# Mutating an antibody Fv against a Streptomyces peptidoglycan binding-like domain-containing protein

Target, the Streptomyces peptidoglycan binding-like domain-containing protein (possibly one domain of it): MLTGGTLVAALVLAGAPALATPQHSAAQPVRAVTHGSVDVCNFTKSRPTLKLGSSGSAVRQAQCYLNHSLTGRDLAVDGQFGPVTQQATLRFQQCAGIGVDGVVAAQTWSFLVFWGNSTAFVC

Starting Fv, with heavy (HC) and light (LC) chains each numbered sequentially: VH: EVQLQQSGPELEKPGASVKISCMASGYTSRISLTNWVKQSNGKSLEWIGNILFSGGITRYNQKFKDKATLTVDKSSSTAYMQLKSLTSEDSAVYYCAREEYSDSPPYGMEYWGQGTSVTVSS VL: DIVMTQSPATLSVTPGDRVSLSCRASQSIGSRLHWYQQKSHESPRLLIKYTSNSDIPSRFSGSGSGSDFTLSINSVEPEDVGVYYCQNAYGEPVTFGSGTKLEIK

All structures and binding outcomes described here were computed, and none was measured.

## 1. HC Leu33Tyr

The first mutation evaluated was HC Leu33Tyr, and the mutant was predicted to bind far more loosely than the template, at this point the starting Fv. In CDR-H1, the leucine had rested against Phe114 and Trp115, neighbouring aromatic residues on a target helix. With tyrosine, no reliable binding pose emerged. A longer, rigid ring with a polar tip may not have fitted a space that suited a branched aliphatic side chain.

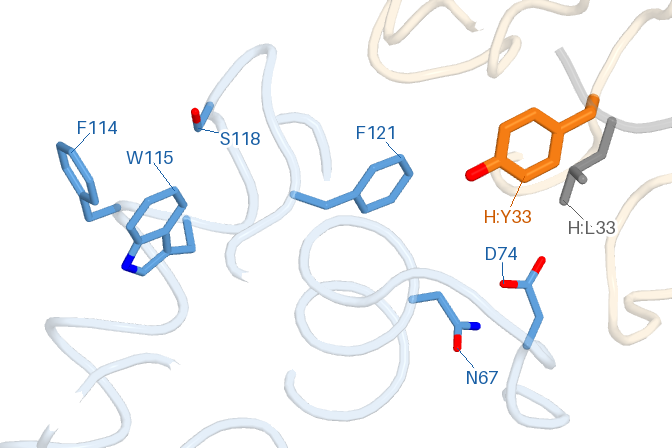
HC Leu33Tyr with target Asn67, Asp74, Phe114, Trp115, Ser118 and Phe121, showing the old side chain in gray, the new one in orange and the target residues in blue. Dashes in these pictures mark polar contacts in a single prediction; the text follows the consensus of the predictions, so the two can differ.

## 2. HC Ser29Phe

My read on HC Ser29Phe was that it probably made no real difference to predicted affinity. The pose shifted, but neither side chain at this CDR-H1 position kept a steady contact with the target. A large hydrophobic group generally helps only when it has a surface to bury itself against, and this one apparently found none.

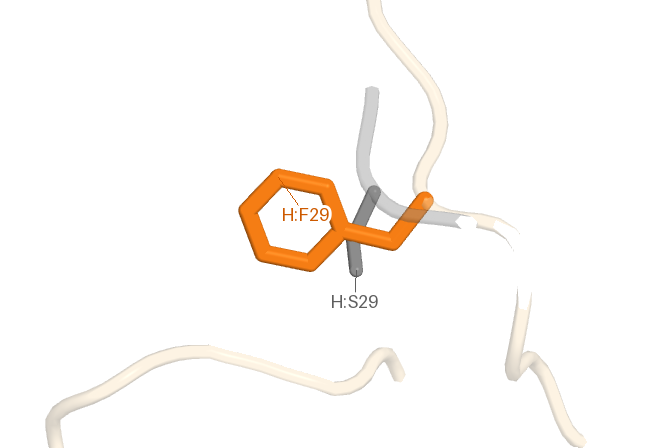
HC Ser29Phe, with no target residue near enough to be drawn.

## 3. LC Asn53Thr

With LC Asn53Thr, modelled binding held about steady. The asparagine, in CDR-L2, had no persistent partner on the target, and the threonine acquired none even though the pose moved. Exchanging one small polar side chain for another seemed to leave little to gain or lose.

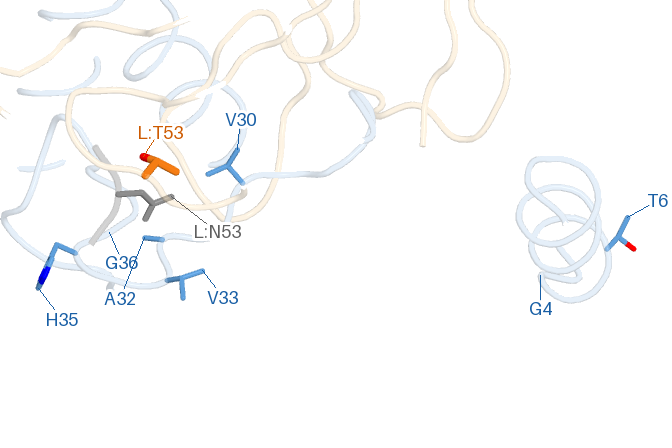
LC Asn53Thr with target Gly4, Thr6, Val30, Ala32, Val33, His35 and Gly36.

## 4. LC Ser54Val

Evaluating LC Ser54Val gave a binder predicted to be about as tight as the template. This CDR-L2 serine had only grazed target His35. In the mutant's shifted pose, valine made no lasting contact at all, so the serine's light touch had probably been worth little.

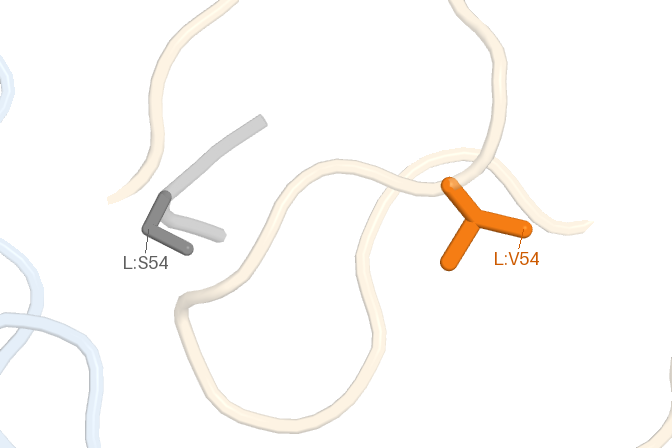
LC Ser54Val, with the old binder laid onto the new pose and no target residue close enough to show.

## 5. HC Arg59Val

For HC Arg59Val, the prediction pointed to a large loss of affinity. The CDR-H2 arginine had lain against Phe121 in the target's C-terminal loop, and the mutant could not be placed on the target with confidence. Arginine offers an aromatic ring both a long aliphatic stem and a flat, charged tip. Valine was probably too short to stand in for either.

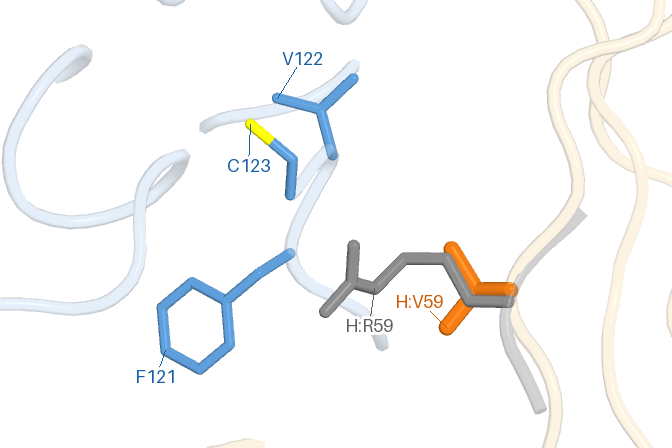
HC Arg59Val with target Phe121, Val122 and Cys123.

## 6. LC Asp55Tyr

LC Asp55Tyr left computed binding roughly where it had been. The CDR-L2 aspartate had made no steady contact, while the tyrosine just brushed target Ala32 in a shifted pose. So glancing a contact presumably buried too little of the ring to matter, and the starting Fv remained the template.

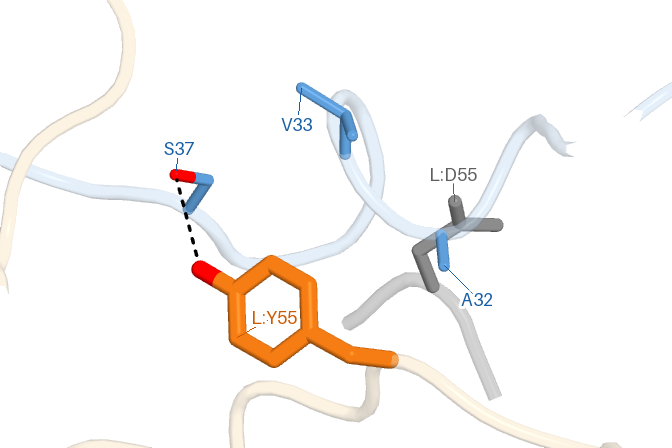
LC Asp55Tyr with target Ala32, Val33 and Ser37, the old binder laid onto the new pose.

## 7. HC Tyr107Trp

When HC Tyr107Trp was evaluated, the resulting binder was predicted to be much looser than the template. Tyr107, in CDR-H3, had packed against target Phe114 and Asn117, and its main chain had hydrogen-bonded to that of Asn117. The tryptophan mutant yielded no trustworthy pose. Although the mutation preserved aromatic character, the wider indole may have kept the loop from sitting close enough for the backbones to pair.

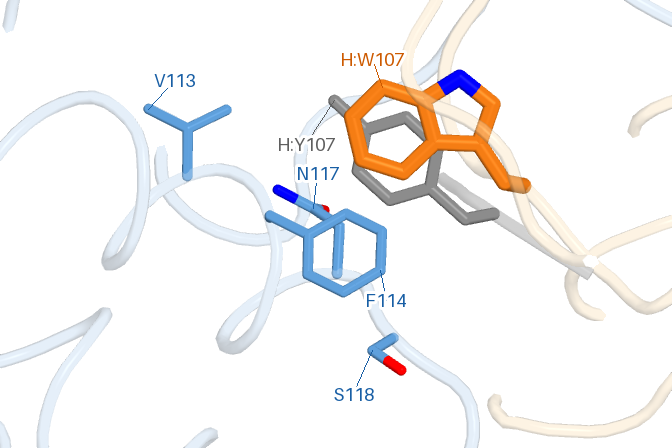
HC Tyr107Trp with target Val113, Phe114, Asn117 and Ser118, the mutant laid onto the earlier design's pose.

## 8. LC Ala89Thr

I read LC Ala89Thr as a probable gain in predicted affinity. The CDR-L3 alanine had scarcely reached target Thr119, whereas threonine packed against it. The pose shifted, bringing HC Glu99 against Thr119 as well, while LC Glu92 lost its packing on target Ala120 and its hydrogen bond to the backbone of Phe121.

The slightly larger side chain probably filled a gap beside Thr119, and closer packing there seemed to outweigh what was lost further along the target loop. This mutant became the template.

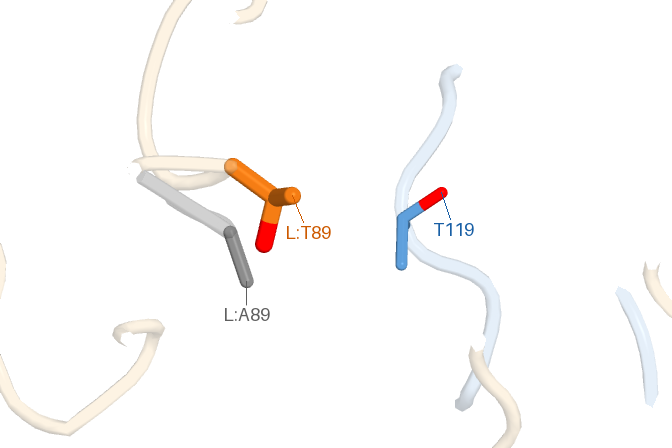
LC Ala89Thr with target Thr119, the old binder laid onto the new pose.

## 9. LC Asn53His

With LC Asn53His, modelled binding rose. In the current template, this CDR-L2 asparagine only skimmed target Gly36 and Val38. Histidine packed against Thr34, His35 and Val38, and hydrogen-bonded to Thr34 and the backbone of Gly36. Its neighbours joined in as the pose shifted: LC Ser54 and LC Asp55 formed main-chain hydrogen bonds with target Gly36, and LC Pro57 settled against target His35.

An imidazole combines a flat packing face with hydrogen-bonding nitrogens, which plausibly suited this partly polar loop. Threonine had done nothing here, albeit on the earlier template, suggesting that reach and shape mattered as well as polarity. The histidine was carried forward alongside LC Thr89.

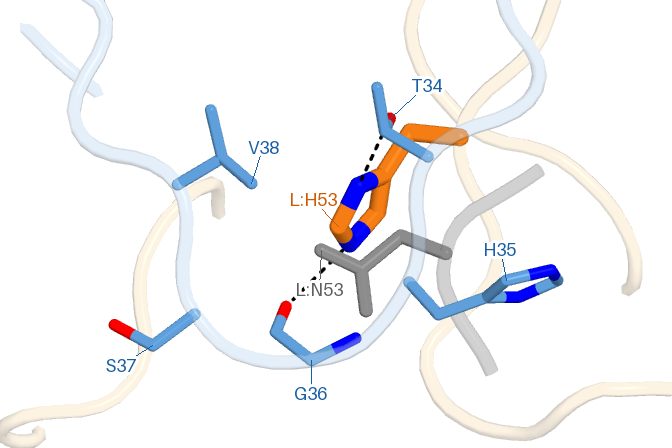
LC Asn53His with target Thr34, His35, Gly36, Ser37 and Val38.

## 10. HC Pro106Leu

HC Pro106Leu produced a binder predicted to be looser than the template. The CDR-H3 proline had packed on target Val38, but leucine made only faint contact with Ser37 and Val38. In the shifted pose, HC Glu99 gained packing on target Ser118 while HC Tyr107 lost it, and LC His53 and LC Asp55 lost their hydrogen bonds to target Gly36. Proline restricts the backbone, so it may have held CDR-H3 in a shape that leucine could not maintain.

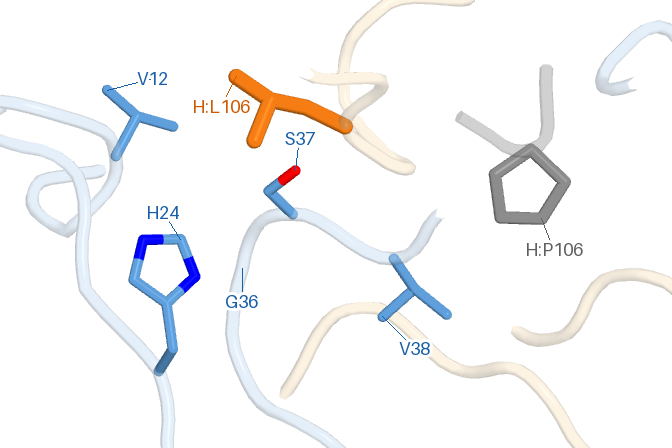
HC Pro106Leu with target Val12, His24, Gly36, Ser37 and Val38, the old binder laid onto the new pose.

## 11. LC Tyr50Leu

My reading of LC Tyr50Leu was a probable loss of predicted affinity. By now this CDR-L2 tyrosine packed on target Thr119 and hydrogen-bonded to the backbone of Ser118 and Thr119. Leucine merely brushed Val38 and Val40. HC Glu99 also lost its hydrogen bond to target Ser118, HC Tyr107 its backbone pairing with Asn117, and LC His34 its packing on Thr119.

New contacts, from HC Leu52 to target Ala96, LC Arg32 to Gly116 and LC Glu92 to Pro22, evidently did not compensate. Leucine probably lacked the reach and flat surface needed to support the target's Asn117 to Thr119 stretch.

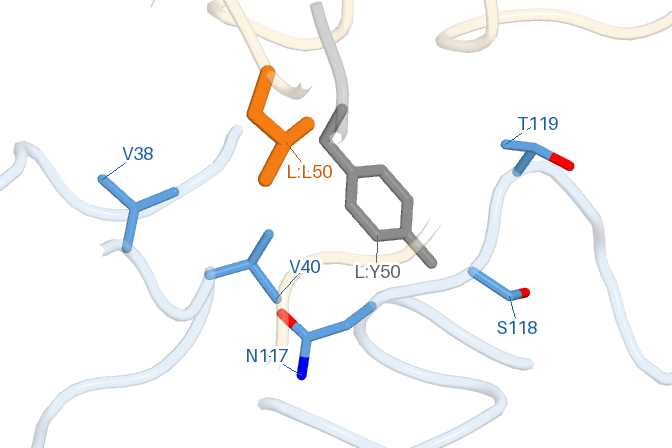
LC Tyr50Leu with target Val38, Val40, Asn117, Ser118 and Thr119.

## 12. HC Tyr107Arg

With HC Tyr107Arg, computed binding dropped sharply. The tyrosine had packed on target Phe114, Asn117 and Ser118 while pairing with the Asn117 backbone. Arginine gave all this up and lay against Ser37 instead. As the pose shifted, HC Pro105 and HC Pro106 lost their hold on target Val38, with Pro106 moving onto Phe114, and HC Glu99 traded packing on Thr119 for Ser118.

Since both a larger ring and a flexible, charged chain had fared badly, this CDR-H3 site appeared to need something close to tyrosine's size and shape.

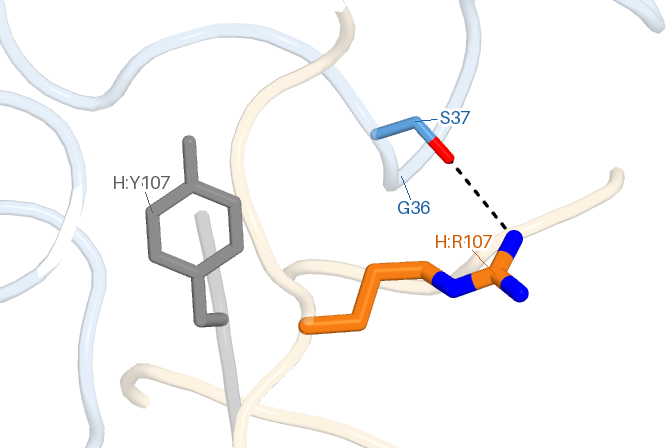
HC Tyr107Arg with target Gly36 and Ser37, the old binder laid onto the new pose.

## 13. HC Ser104Glu

Evaluation of HC Ser104Glu predicted looser binding than the template's. Serine and glutamate alike made only marginal contact with target Ser37, so the local contacts did not explain the result. The visible change lay outside CDR-H3, where LC Ser54 and LC Asp55 lost their main-chain hydrogen bonds to target Gly36. The added bulk or charge may have disturbed that loop indirectly.

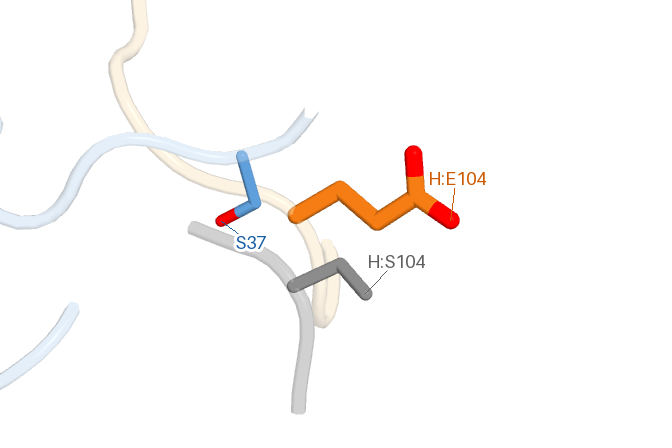
HC Ser104Glu with target Ser37.

## 14. HC Ser32Thr

On HC Ser32Thr, my read was that predicted affinity probably fell. The CDR-H1 serine had lightly touched target Phe114, and threonine kept no steady contact. HC Glu99 went from hydrogen bonding with target Ser118 to packing on it, and LC Asp55 lost its backbone bond to Gly36, although the HC Pro105 backbone gained a bond to Ser37. The extra methyl group may have nudged nearby loops, but the contacts left the cause uncertain.

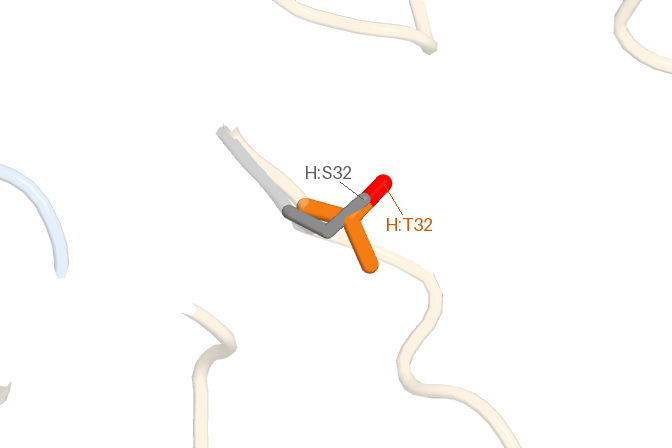
HC Ser32Thr, with the old binder laid onto the new pose and no target residue within drawing range.

## 15. LC Tyr50Phe

LC Tyr50Phe raised binding to the target, according to the model. Removing the hydroxyl cost this CDR-L2 residue its hydrogen bonds to the backbone of target Ser118 and Thr119, yet the ring now packed on both residues instead of Thr119 alone.

Taken with the leucine mutant, this suggested that the ring was what mattered. A buried hydroxyl must shed its water and meet strict geometry, so its hydrogen bonds do not always bring a net benefit. The phenylalanine joined the template.

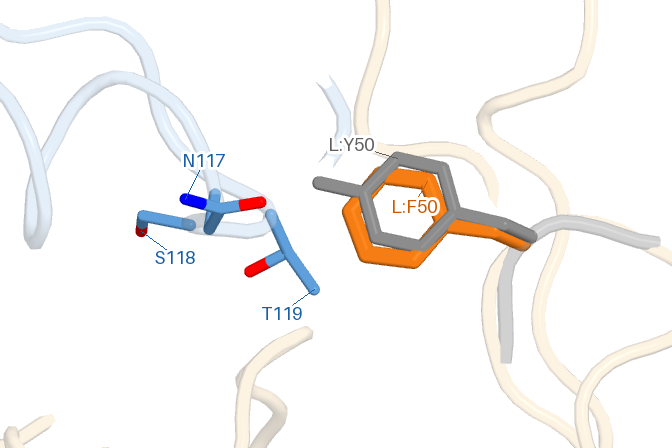
LC Tyr50Phe with target Asn117, Ser118 and Thr119, the old binder laid onto the new pose.

## 16. LC Ser52Pro

The mutant carrying LC Ser52Pro was predicted to bind far more loosely than the template. This CDR-L2 serine had only grazed target Arg31, and proline had no steady partner, but the pose shifted. The HC Asp103 backbone lost its hydrogen bond to target Ser37, HC Tyr107 left Ser118, and LC Arg32 lost its bond to the Thr119 backbone. In exchange, LC Arg32 bonded to target His68 and HC Arg59 packed on Cys123.

Proline lacks a backbone NH and allows few conformations, so it may have distorted the loop carrying LC Phe50 and LC His53.

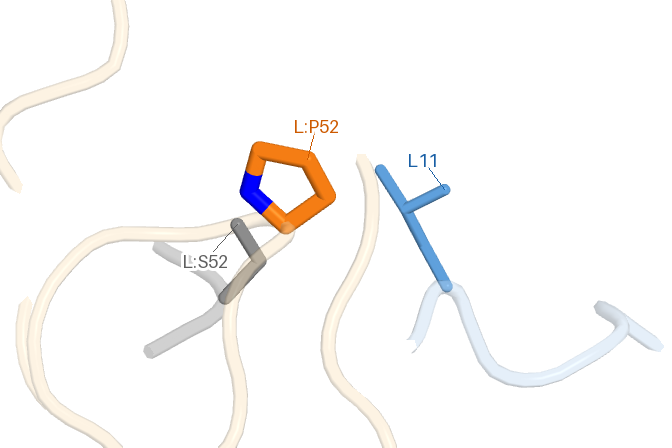
LC Ser52Pro with target Leu11, the old binder laid onto the new pose.

## 17. HC Leu33Ala

I read HC Leu33Ala as a probable loss in predicted affinity. Alanine still packed on target Phe114 and Trp115, as leucine had, but the Fv adopted a different pose. A lone methyl group presumably covered those rings less well. With tyrosine apparently too large and alanine too small, leucine remained the best fit tried at this CDR-H1 position.

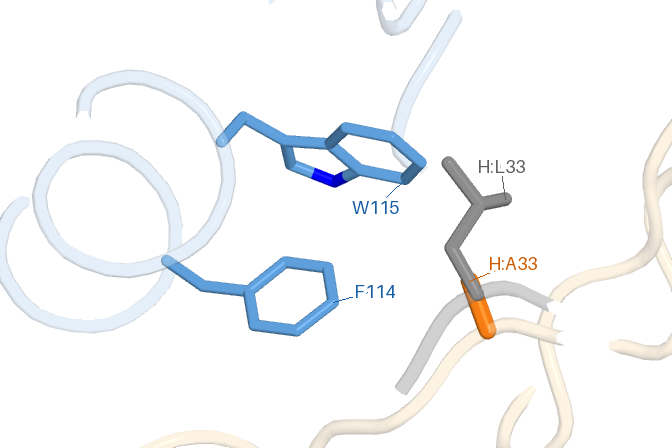
HC Leu33Ala with target Phe114 and Trp115, the old binder laid onto the new pose.

## The best design and what the target asks of a binder

The best design carried LC Tyr50Phe/Asn53His/Ala89Thr and left the HC unchanged. It was predicted to bind far better than the starting Fv, with a confidently modelled interface.

Its sequence: VH: EVQLQQSGPELEKPGASVKISCMASGYTSRISLTNWVKQSNGKSLEWIGNILFSGGITRYNQKFKDKATLTVDKSSSTAYMQLKSLTSEDSAVYYCAREEYSDSPPYGMEYWGQGTSVTVSS VL: DIVMTQSPATLSVTPGDRVSLSCRASQSIGSRLHWYQQKSHESPRLLIKFTSHSDIPSRFSGSGSGSDFTLSINSVEPEDVGVYYCQNTYGEPVTFGSGTKLEIK

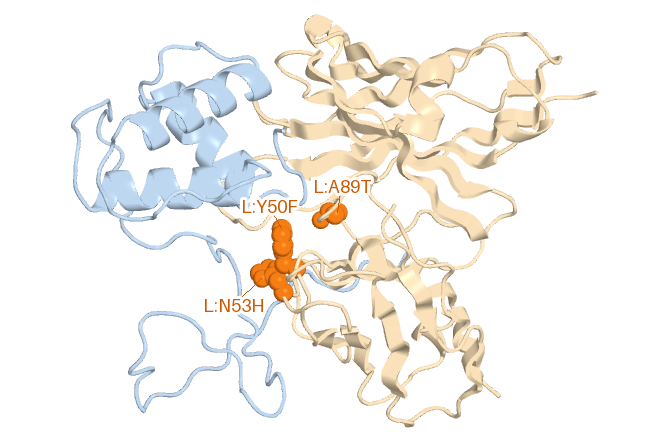
The whole final complex, with the target in pale blue, the binder in pale orange and the side chains that differ from the start as orange spheres.

The predictions favored hydrophobic cover of the right size over the target helix around Phe114 and Trp115. HC Ile31, Leu33, Leu52, Tyr101 and Tyr107 supplied it. Of those mutated, HC position 33 preferred a medium aliphatic side chain, and HC position 107 preferred tyrosine, whose backbone also paired with target Asn117.

Around target Ser118 and Thr119, they favored close packing mixed with polar contacts: an aromatic ring without a hydroxyl at LC position 50, and a threonine at LC position 89, which in the final model both packed on Thr119 and hydrogen-bonded to its backbone. HC Glu99 hydrogen-bonded to both target residues. Further along, HC position 59 did better with a long arginine, which ended up bonded to the backbone of target Val122, while LC Arg32 packed on Phe121.

At the target loop around Val38, the predictions favored histidine at LC position 53 and proline at HC position 106. Both packed on Val38 in the final model, though the histidine's earlier hydrogen bonds did not persist.

They disfavored resizing HC Leu33, replacing HC Tyr107, shortening HC Arg59 and removing the ring at LC position 50. They also warned against proline at LC position 52, glutamate at HC position 104 and threonine at HC position 32, where a residue that hardly touched the target still appeared to support the interface. Adding hydrophobic bulk where it found little to pack against, as at HC position 29 and LC positions 54 and 55, brought no predicted benefit.